The starting design was a nanobody modelled against a bacterial TfoX N-terminal domain-containing protein, with its three CDR loops and part of its framework lying across the target's strands and adjoining loops.

Target sequence: MDPRVNSFIEFVRDQLRDLGNTTFRRMFGGYGIYAGETFFGILHAGRLYFKTNTASRVRYRDRGMEALRATAKQTLTNYYEVPADVLEDSEVLTEWARQSIAVAGIRDTRTAPARSRAKKK

Starting nanobody: QVQLQESGGGLVQAGGSLRLSCAASGFTDTNVIYGWYRQAPGKEREFVAWILDFGLTLYADSVKGRFTISRDNAKNTVYLQMNSLKPEDTAVYYCARQSEDIDSEDEYWGQGTQVTVSS

Predicted complex (target, then binder):
């Protein structure tokens, strides 16, 4: 793992400490962020993106944020970059994260630890 | 001896459907994600769909609503159901497999299957 990516993961983990059991898992081109089994965020190219719907993305767009560009030609329109001022404020970031978790669904409504898969070190 | 093998490609008219399969063999790890990518002649390889932990799926905007990725863990197989095909979907389609372990760099690719969509 690139040391700068690791440092950014550690920073985001610390900023979101009040969410309880968040986990980071490798995915193509970045890292996915889970609250339990709920996938709500993406770390990509040194930036943080949260899942949105039509209603919740208004606050992102009002801040001039754009959808995740997975490649030069492709976007994931349900994921918007978290503004820098929000990212740097743990309480505000956590509130935006809770909204994103709610948008992502209710399959995991508990804050229990993420269930370990068979391949744990 | 690990292998990813795509199948199900072919020639289809615009508006038609195809189902691609990706059979995984020789792998021993279980915490994995799969993706489909595609590459048209003279273009960069692009993301199509991913199937993540807990069965979550992500799609490129260009295929959202038309394509569906799924996996059958009992068969070690990943599928891409492609509906409402367009000429711009013409490409070689690749299956990819990656460990979900945050510290792993293991990533595997199939050899590809051609999809051709005629007008």
């Amino acid at each position: 793992m690139d040391p700068r990516v690791n440092s950014f993961i550690e920073f985001v983990r610390d900023q979101l400490r009040d969410l309880g059991n968040t986990t980071f898992r490798r995915m193509f081109g970045g890292y996915g962020i889970y609250a339990g089994e709920t996938f709500f965020g993406i770390l990509h190219a040194g930036r943080l993106y949260f899942k949105t719907n039509t209603a919740s993305r208004v606050r992102y767009r009002d801040r001039g944020m754009e959808a995740l560009r997975a490649t030069a030609k492709q976007t994931l329109t349900n994921y918007y970059e978290v503004p820098a001022d929000v990212l740097e404020d743990s309480e505000v970031l956590t509130e935006w994260a809770r909204q994103s978790i709610a948008v992502a669904g209710i399959r995991d409504t508990r804050t229990a630890p993420a269930r370990s898969r068979a391949k744990k070190k | 001896q690990v292998q990813l093998q795509e199948s199900g490609g072919g020639l289809v008219q615009a508006g038609g459907s195809l189902r691609l399969s990706c059979a995984a063999s020789g792998f021993t790890d279980t915490n994995v994600i799969y993706g489909w990518y595609r590459q048209a002649p003279g273009k960069e390889r692009e993301f199509v769909a991913w199937i993540l932990d807990f069965g979550l799926t992500l799609y490129a905007d260009s295929v959202k609503g038309r394509f569906t990725i799924s996996r059958d863990n009992a068969k070690n197989t990943v599928y891409l159901q492609m509906n409402s095909l367009k000429p711009e979907d013409t490409a070689v389609y690749y299956c990819a497999r990656q460990s979900e372990d945050i510290d792993s760099e293991d990533e595997y690719w199939g050899q590809g299957t051609q999809v051709t969509v005629s007008s």

Residues were numbered sequentially along each chain, not by an antibody scheme. Target Phe28 lay among binder Ile33, Tyr37, Trp50, Ala96, Gln98 and Glu107. The CDR2 leucines at 52, 56 and 58 gathered around target Phe39, while CDR3 ran past target Arg26. All structures were predicted, and effects on binding were computed from their interfaces, not measured. Each mutant was made from the best design so far, called the template, and compared with it.

The I102N mutant, in CDR3, ranked far lower than the starting template. Ile102 had rested against target Met1 and Tyr31, and with asparagine the nanobody could not be placed reliably. A polar amide was probably a poor partner for these largely nonpolar side chains.

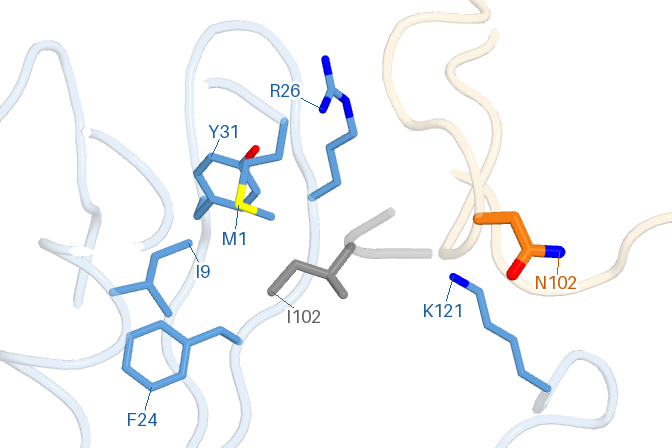
I102N laid onto the template's pose, with the old side chain gray, the new one orange, and target residues including Met1, Phe24 and Tyr31 blue. In every panel, a dashed line is a polar contact in that particular model; a bond that most other predictions lack is treated as absent in the text.

Next door, D101Q lowered the rank. Asp101 had only grazed target Arg26, yet the neutral glutamine left the binding mode uncertain. So slight a contact did not explain the loss.

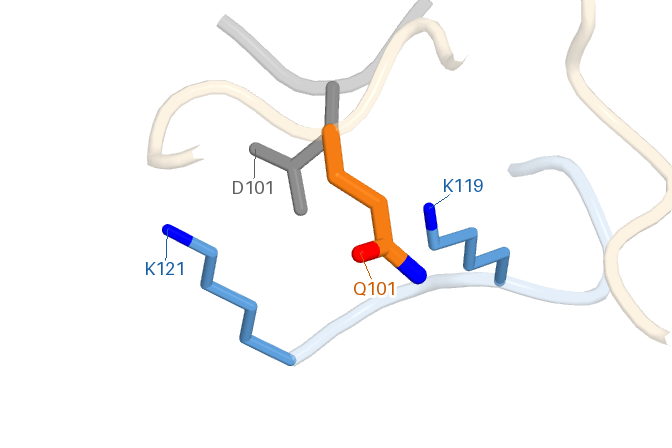
D101Q on the template's pose, with target Lys119 and Lys121.

With I102V, the design ranked lower. Valine kept the branched hydrocarbon character of isoleucine but gave no dependable pose. The penalty was milder than for asparagine, suggesting that both hydrophobicity and reach mattered beside target Met1 and Tyr31.

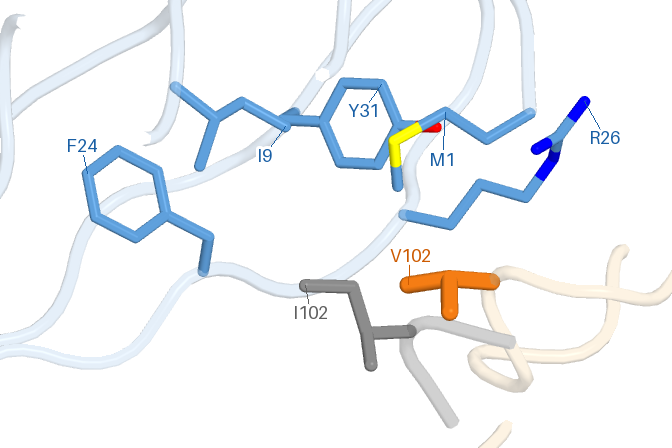
I102V beside target Met1, Ile9, Phe24 and Tyr31.

The CDR2 replacement W50N ranked far lower. The broad indole of Trp50 had covered target Met27 and Phe28, and no convincing complex emerged without it. A small amide presumably could not supply the same nonpolar surface.

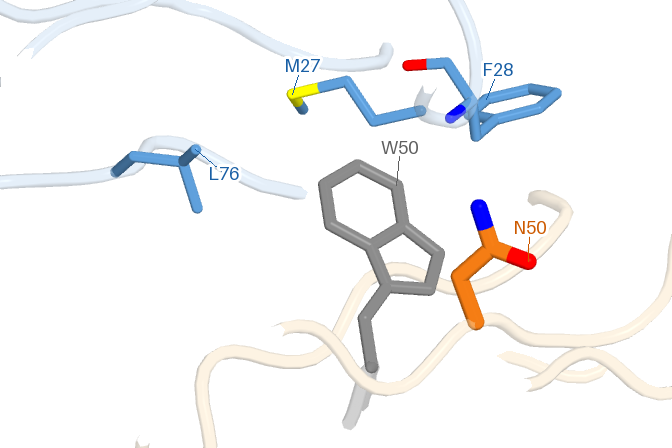
W50N with target Met27, Phe28 and Leu76.

Together, F54E and L58Y in CDR2 put the mutant far below the template. Phe54 had leaned on target Tyr34 and Glu37, and Leu58 on target Phe39 and Tyr79; the mutant's placement was uncertain. Glutamate may have been repelled by Glu37, or tyrosine may have crowded its neighbors, but this pair could not separate the two effects.

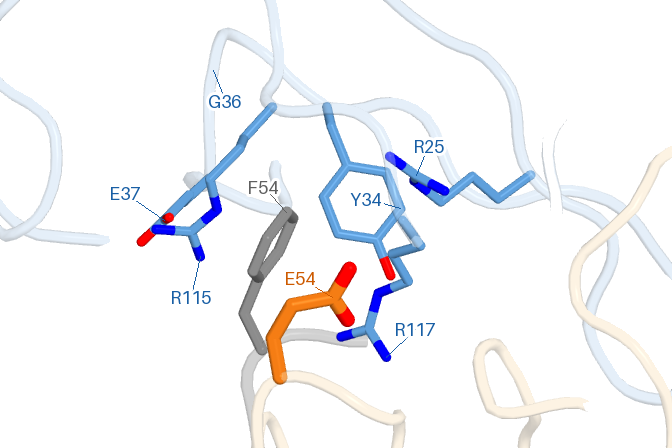
F54E on the template's pose, near target Arg25, Tyr34 and Glu37.

D53S, also in CDR2, left the rank about the same. Asp53 had formed salt bridges with target Arg25 and Arg117, whereas serine merely brushed Arg25. The nanobody shifted, and its Gln98 gained contact with target Met27. The salt bridges thus appeared dispensable, and the starting design remained the template.

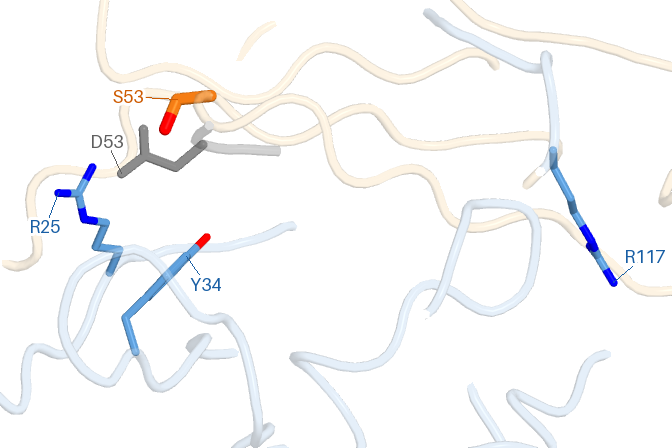
D53S with target Arg25, Tyr34 and Arg117.

Combining I33S in CDR1 with L56N in CDR2 gave a mutant that ranked higher. Ser33 kept isoleucine's contact with target Phe28 but gave up Met27, which binder Leu52 reached in the shifted pose. Asn56 still lay against target Phe39 and added hydrogen bonds to the backbone of Glu37 and Phe39, something a leucine side chain cannot do. Binder Glu100 lost its backbone bond to target Arg26. Neither replacement could be credited alone, and both passed into the new template.

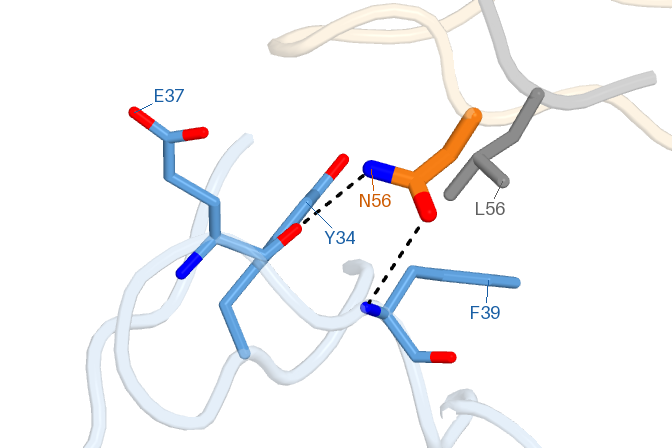
L56N beside target Tyr34, Glu37 and Phe39.

Y59F ranked about level with this template and was not kept. Although the pose moved, either ring at this CDR2 position only skimmed target Leu76, so the hydroxyl seemed to contribute little.

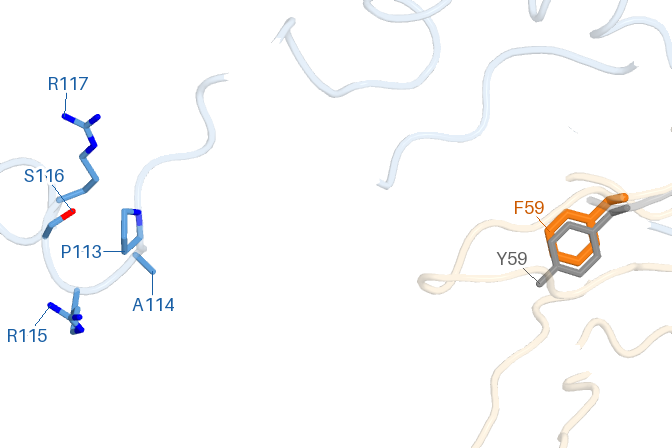
Y59F with the target segment from Pro113 to Arg117.

The pair S33Y and L52M made no appreciable difference to the rank. Tyr33 added contact with target Met27 and a hydrogen bond to the Phe28 backbone, while Met52, like leucine, touched target Met27 and Phe39. As the pose adjusted, binder Glu100 gained a salt bridge to target Arg25 and recovered its bond to Arg26, but binder Asn56 lost its bond to Phe39. Gains and losses may have cancelled, and the template stood.

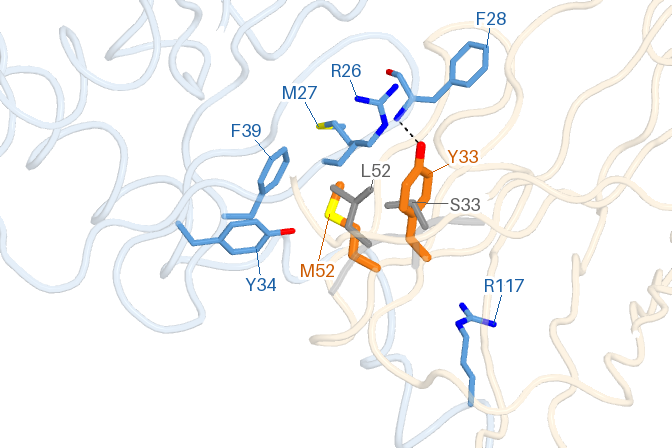
S33Y and L52M among target Met27, Phe28 and Phe39.

On its own, L58Y ranked far lower. Leu58 had nestled among target Phe39, Leu76 and Tyr79, and tyrosine yielded no trustworthy pose, probably because its long, rigid ring fitted poorly there. This replacement might therefore have sufficed to sink the earlier pair containing F54E.

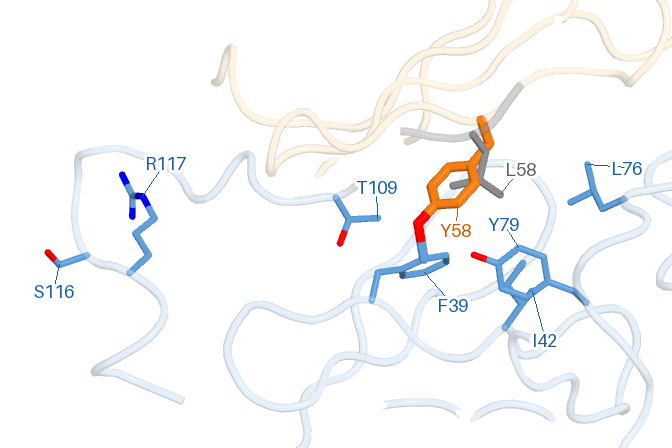
L58Y with target Phe39, Ile42, Leu76 and Tyr79.

A lower rank followed from F54I. Isoleucine retained the contacts that Phe54 made in this template with target Arg25 and Tyr34, but no longer reached Glu37. The pose shifted, and binder Asn56 lost its hydrogen bonds to the target backbone. A flat ring apparently spanned this surface better than a branched chain.

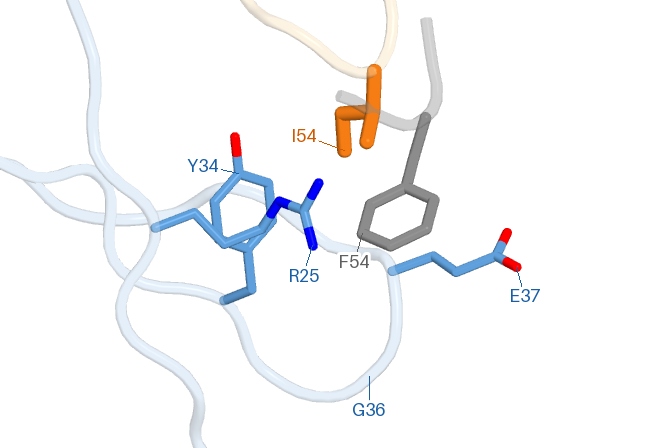
F54I beside target Arg25, Tyr34 and Glu37.

The CDR3 double mutant carrying A96W and D101Q ranked far lower. Ala96 had sat against target Phe28, with Asp101 just reaching Arg26, and the mutant had no well-defined placement. D101Q alone had cost less on the starting template, so crowding of Phe28 by tryptophan plausibly added to the damage, although A96W was not isolated.

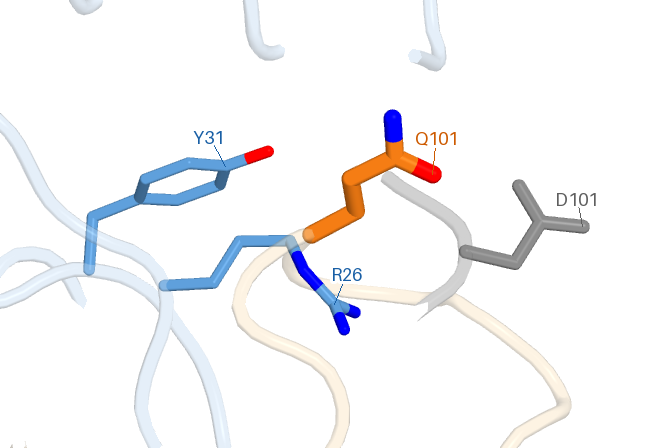
D101Q on the template's pose, with target Arg26 and Tyr31.

When S33F accompanied F54W, the rank fell. Phe33 extended serine's contact with target Phe28 to Arg26 and Met27, and Trp54 added target Gly36 to its predecessor's partners. In the shifted complex, however, binder Leu52 and Asp53 lost their packing against target Met27 and Arg25, respectively. The larger rings may have displaced their neighbors, though neither could be blamed individually.

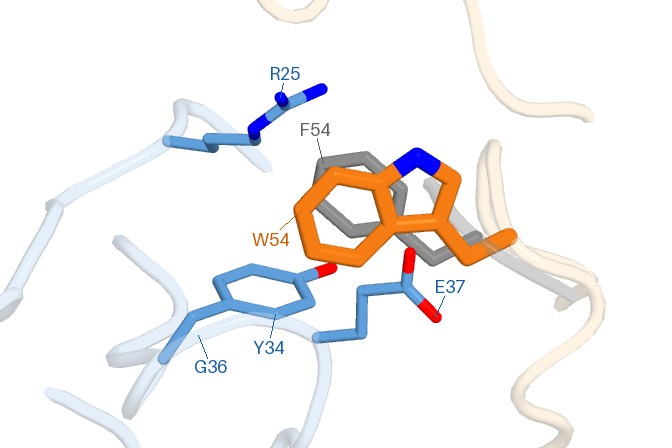
F54W with target Arg25, Tyr34, Gly36 and Glu37.

D53W with N56S ranked far below the template. Asp53 had paired with target Arg25 and touched Tyr34, while Asn56 had bonded to the target backbone at Glu37 and Phe39. No reliable arrangement was found for the mutant. Excess bulk at 53, shorter reach at 56, or both could have been responsible.

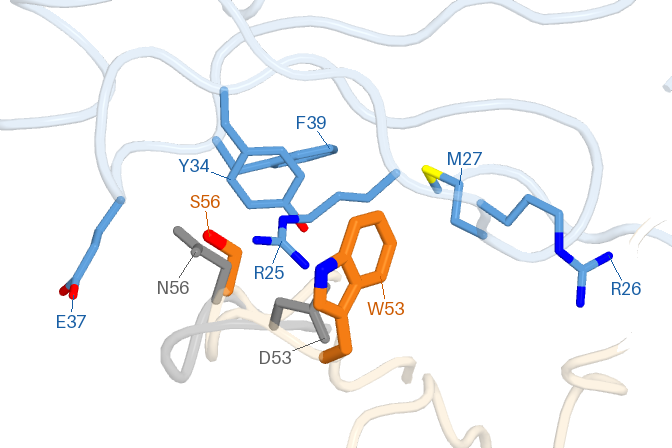
D53W and N56S on the template's pose, near target Arg25, Tyr34, Glu37 and Phe39.

The L58V mutant ranked lower. The nanobody adopted a different pose, in which Val58 met target Ala70 instead of Phe39, Leu76 and Tyr79. With both a smaller and a larger residue disfavored, that cluster seemed to select for the size and shape of leucine.

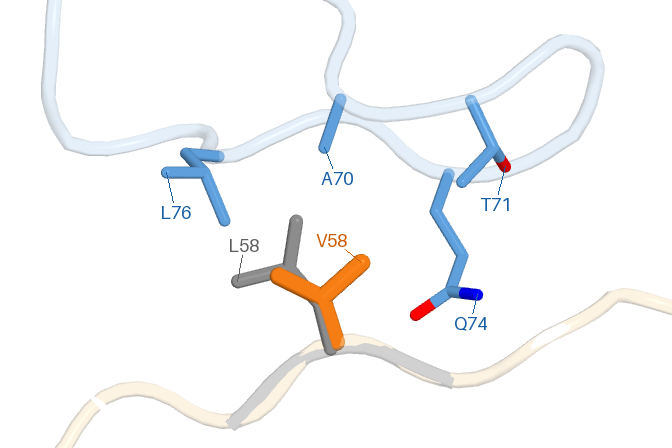
L58V, with the template laid onto the new pose, near target Ala70, Thr71, Gln74 and Leu76.

Made on the template carrying Ser33 and Asn56, D53S ranked far higher and was carried forward. Serine exchanged the salt bridge to target Arg25 for a hydrogen bond. The pose shifted, and Arg25 also gained a hydrogen bond from binder Asn31 and a salt bridge from binder Glu100, while framework Asp61 bonded to target Thr75. Binder Asn56 lost its bonds to the target backbone, and Leu52 left target Met27.

The smaller residue may have let several polar groups settle around the arginine. The Glu100 bridge alone was an unlikely cause, since it had also appeared in the mutants containing S33Y and S33F. Because D53S had been neutral in the starting design, its value evidently depended on the intervening replacements.

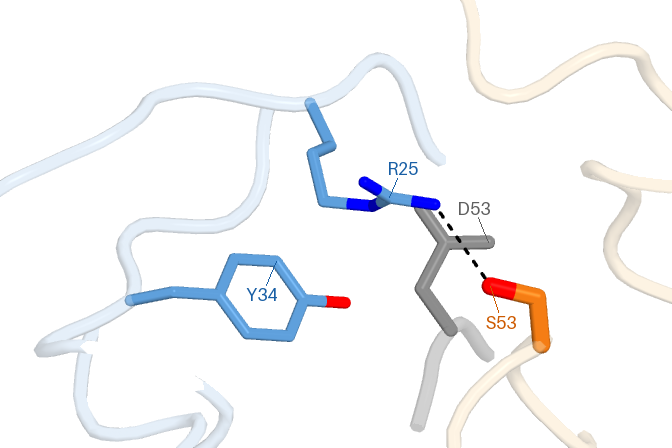
D53S beside target Arg25 and Tyr34.

F54Y ranked about the same as the updated template and was not adopted. Tyrosine preserved the ring's contacts with target Arg25, Tyr34 and Glu37 and added a hydrogen bond to Arg25, while binder Asp61 lost one to the backbone of target Thr77. The ring seemed to matter more than the hydroxyl.

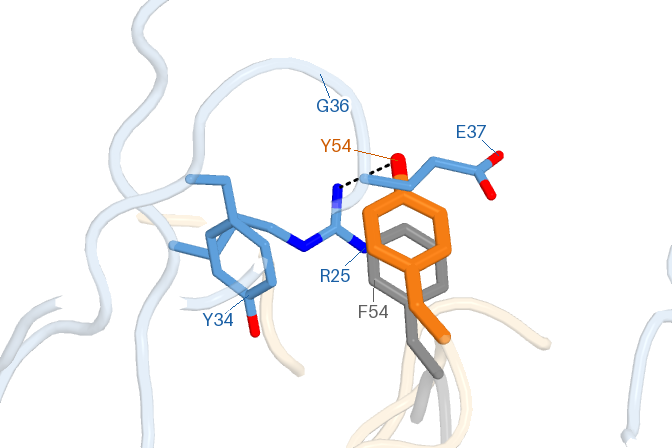
F54Y among target Arg25, Tyr34 and Glu37.

In CDR3, S99G sent the rank far lower. The backbone of Ser99 had hydrogen-bonded to target Arg26, whereas glycine made no persistent contact. Binder Asn31 lost its bond to target Arg25, and binder Asp61 lost bonds to Thr75 and Thr77, although binder residues 33, 52 and 53 gained contacts. Glycine has the same backbone groups as serine, so its greater flexibility may have unsettled the loop.

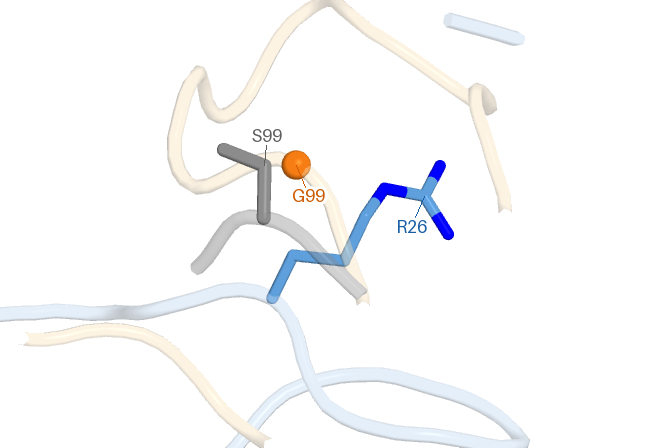
S99G with target Arg26.

The best design overall carried I33S, D53S and L56N. It ranked far higher than the start, and its interface was predicted with confidence.

Final nanobody: QVQLQESGGGLVQAGGSLRLSCAASGFTDTNVSYGWYRQAPGKEREFVAWILSFGNTLYADSVKGRFTISRDNAKNTVYLQMNSLKPEDTAVYYCARQSEDIDSEDEYWGQGTQVTVSS

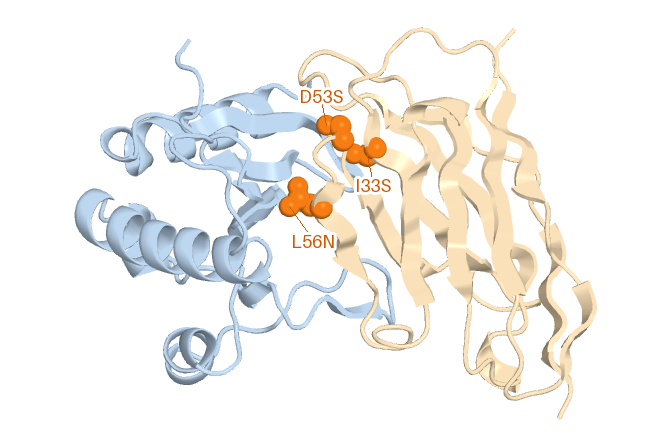
The whole final complex, with the target pale blue, the binder pale orange and the side chains that differ from the start as orange spheres.

Against this target, the predictions favored a binder with closely fitted hydrophobic anchors: Trp50 over target Met27 and Phe28, Leu58 among target Phe39, Leu76 and Tyr79, and Ile102 against target Met1, Phe24 and Tyr31. Binder position 54 did best with phenylalanine or tyrosine beside target Tyr34. Around these anchors, the models preferred compact polar residues, with Ser53 facing target Arg25 once Ser33 and Asn56 were present, and a CDR3 that retained Ser99 and Asp101 near target Arg26. They disfavored shrinking the anchors or replacing them with amides, enlarging position 58, and placing glycine at 99. Added bulk at 33, 53 or 96, tested only in pairs, brought no predicted benefit, even where it added contacts.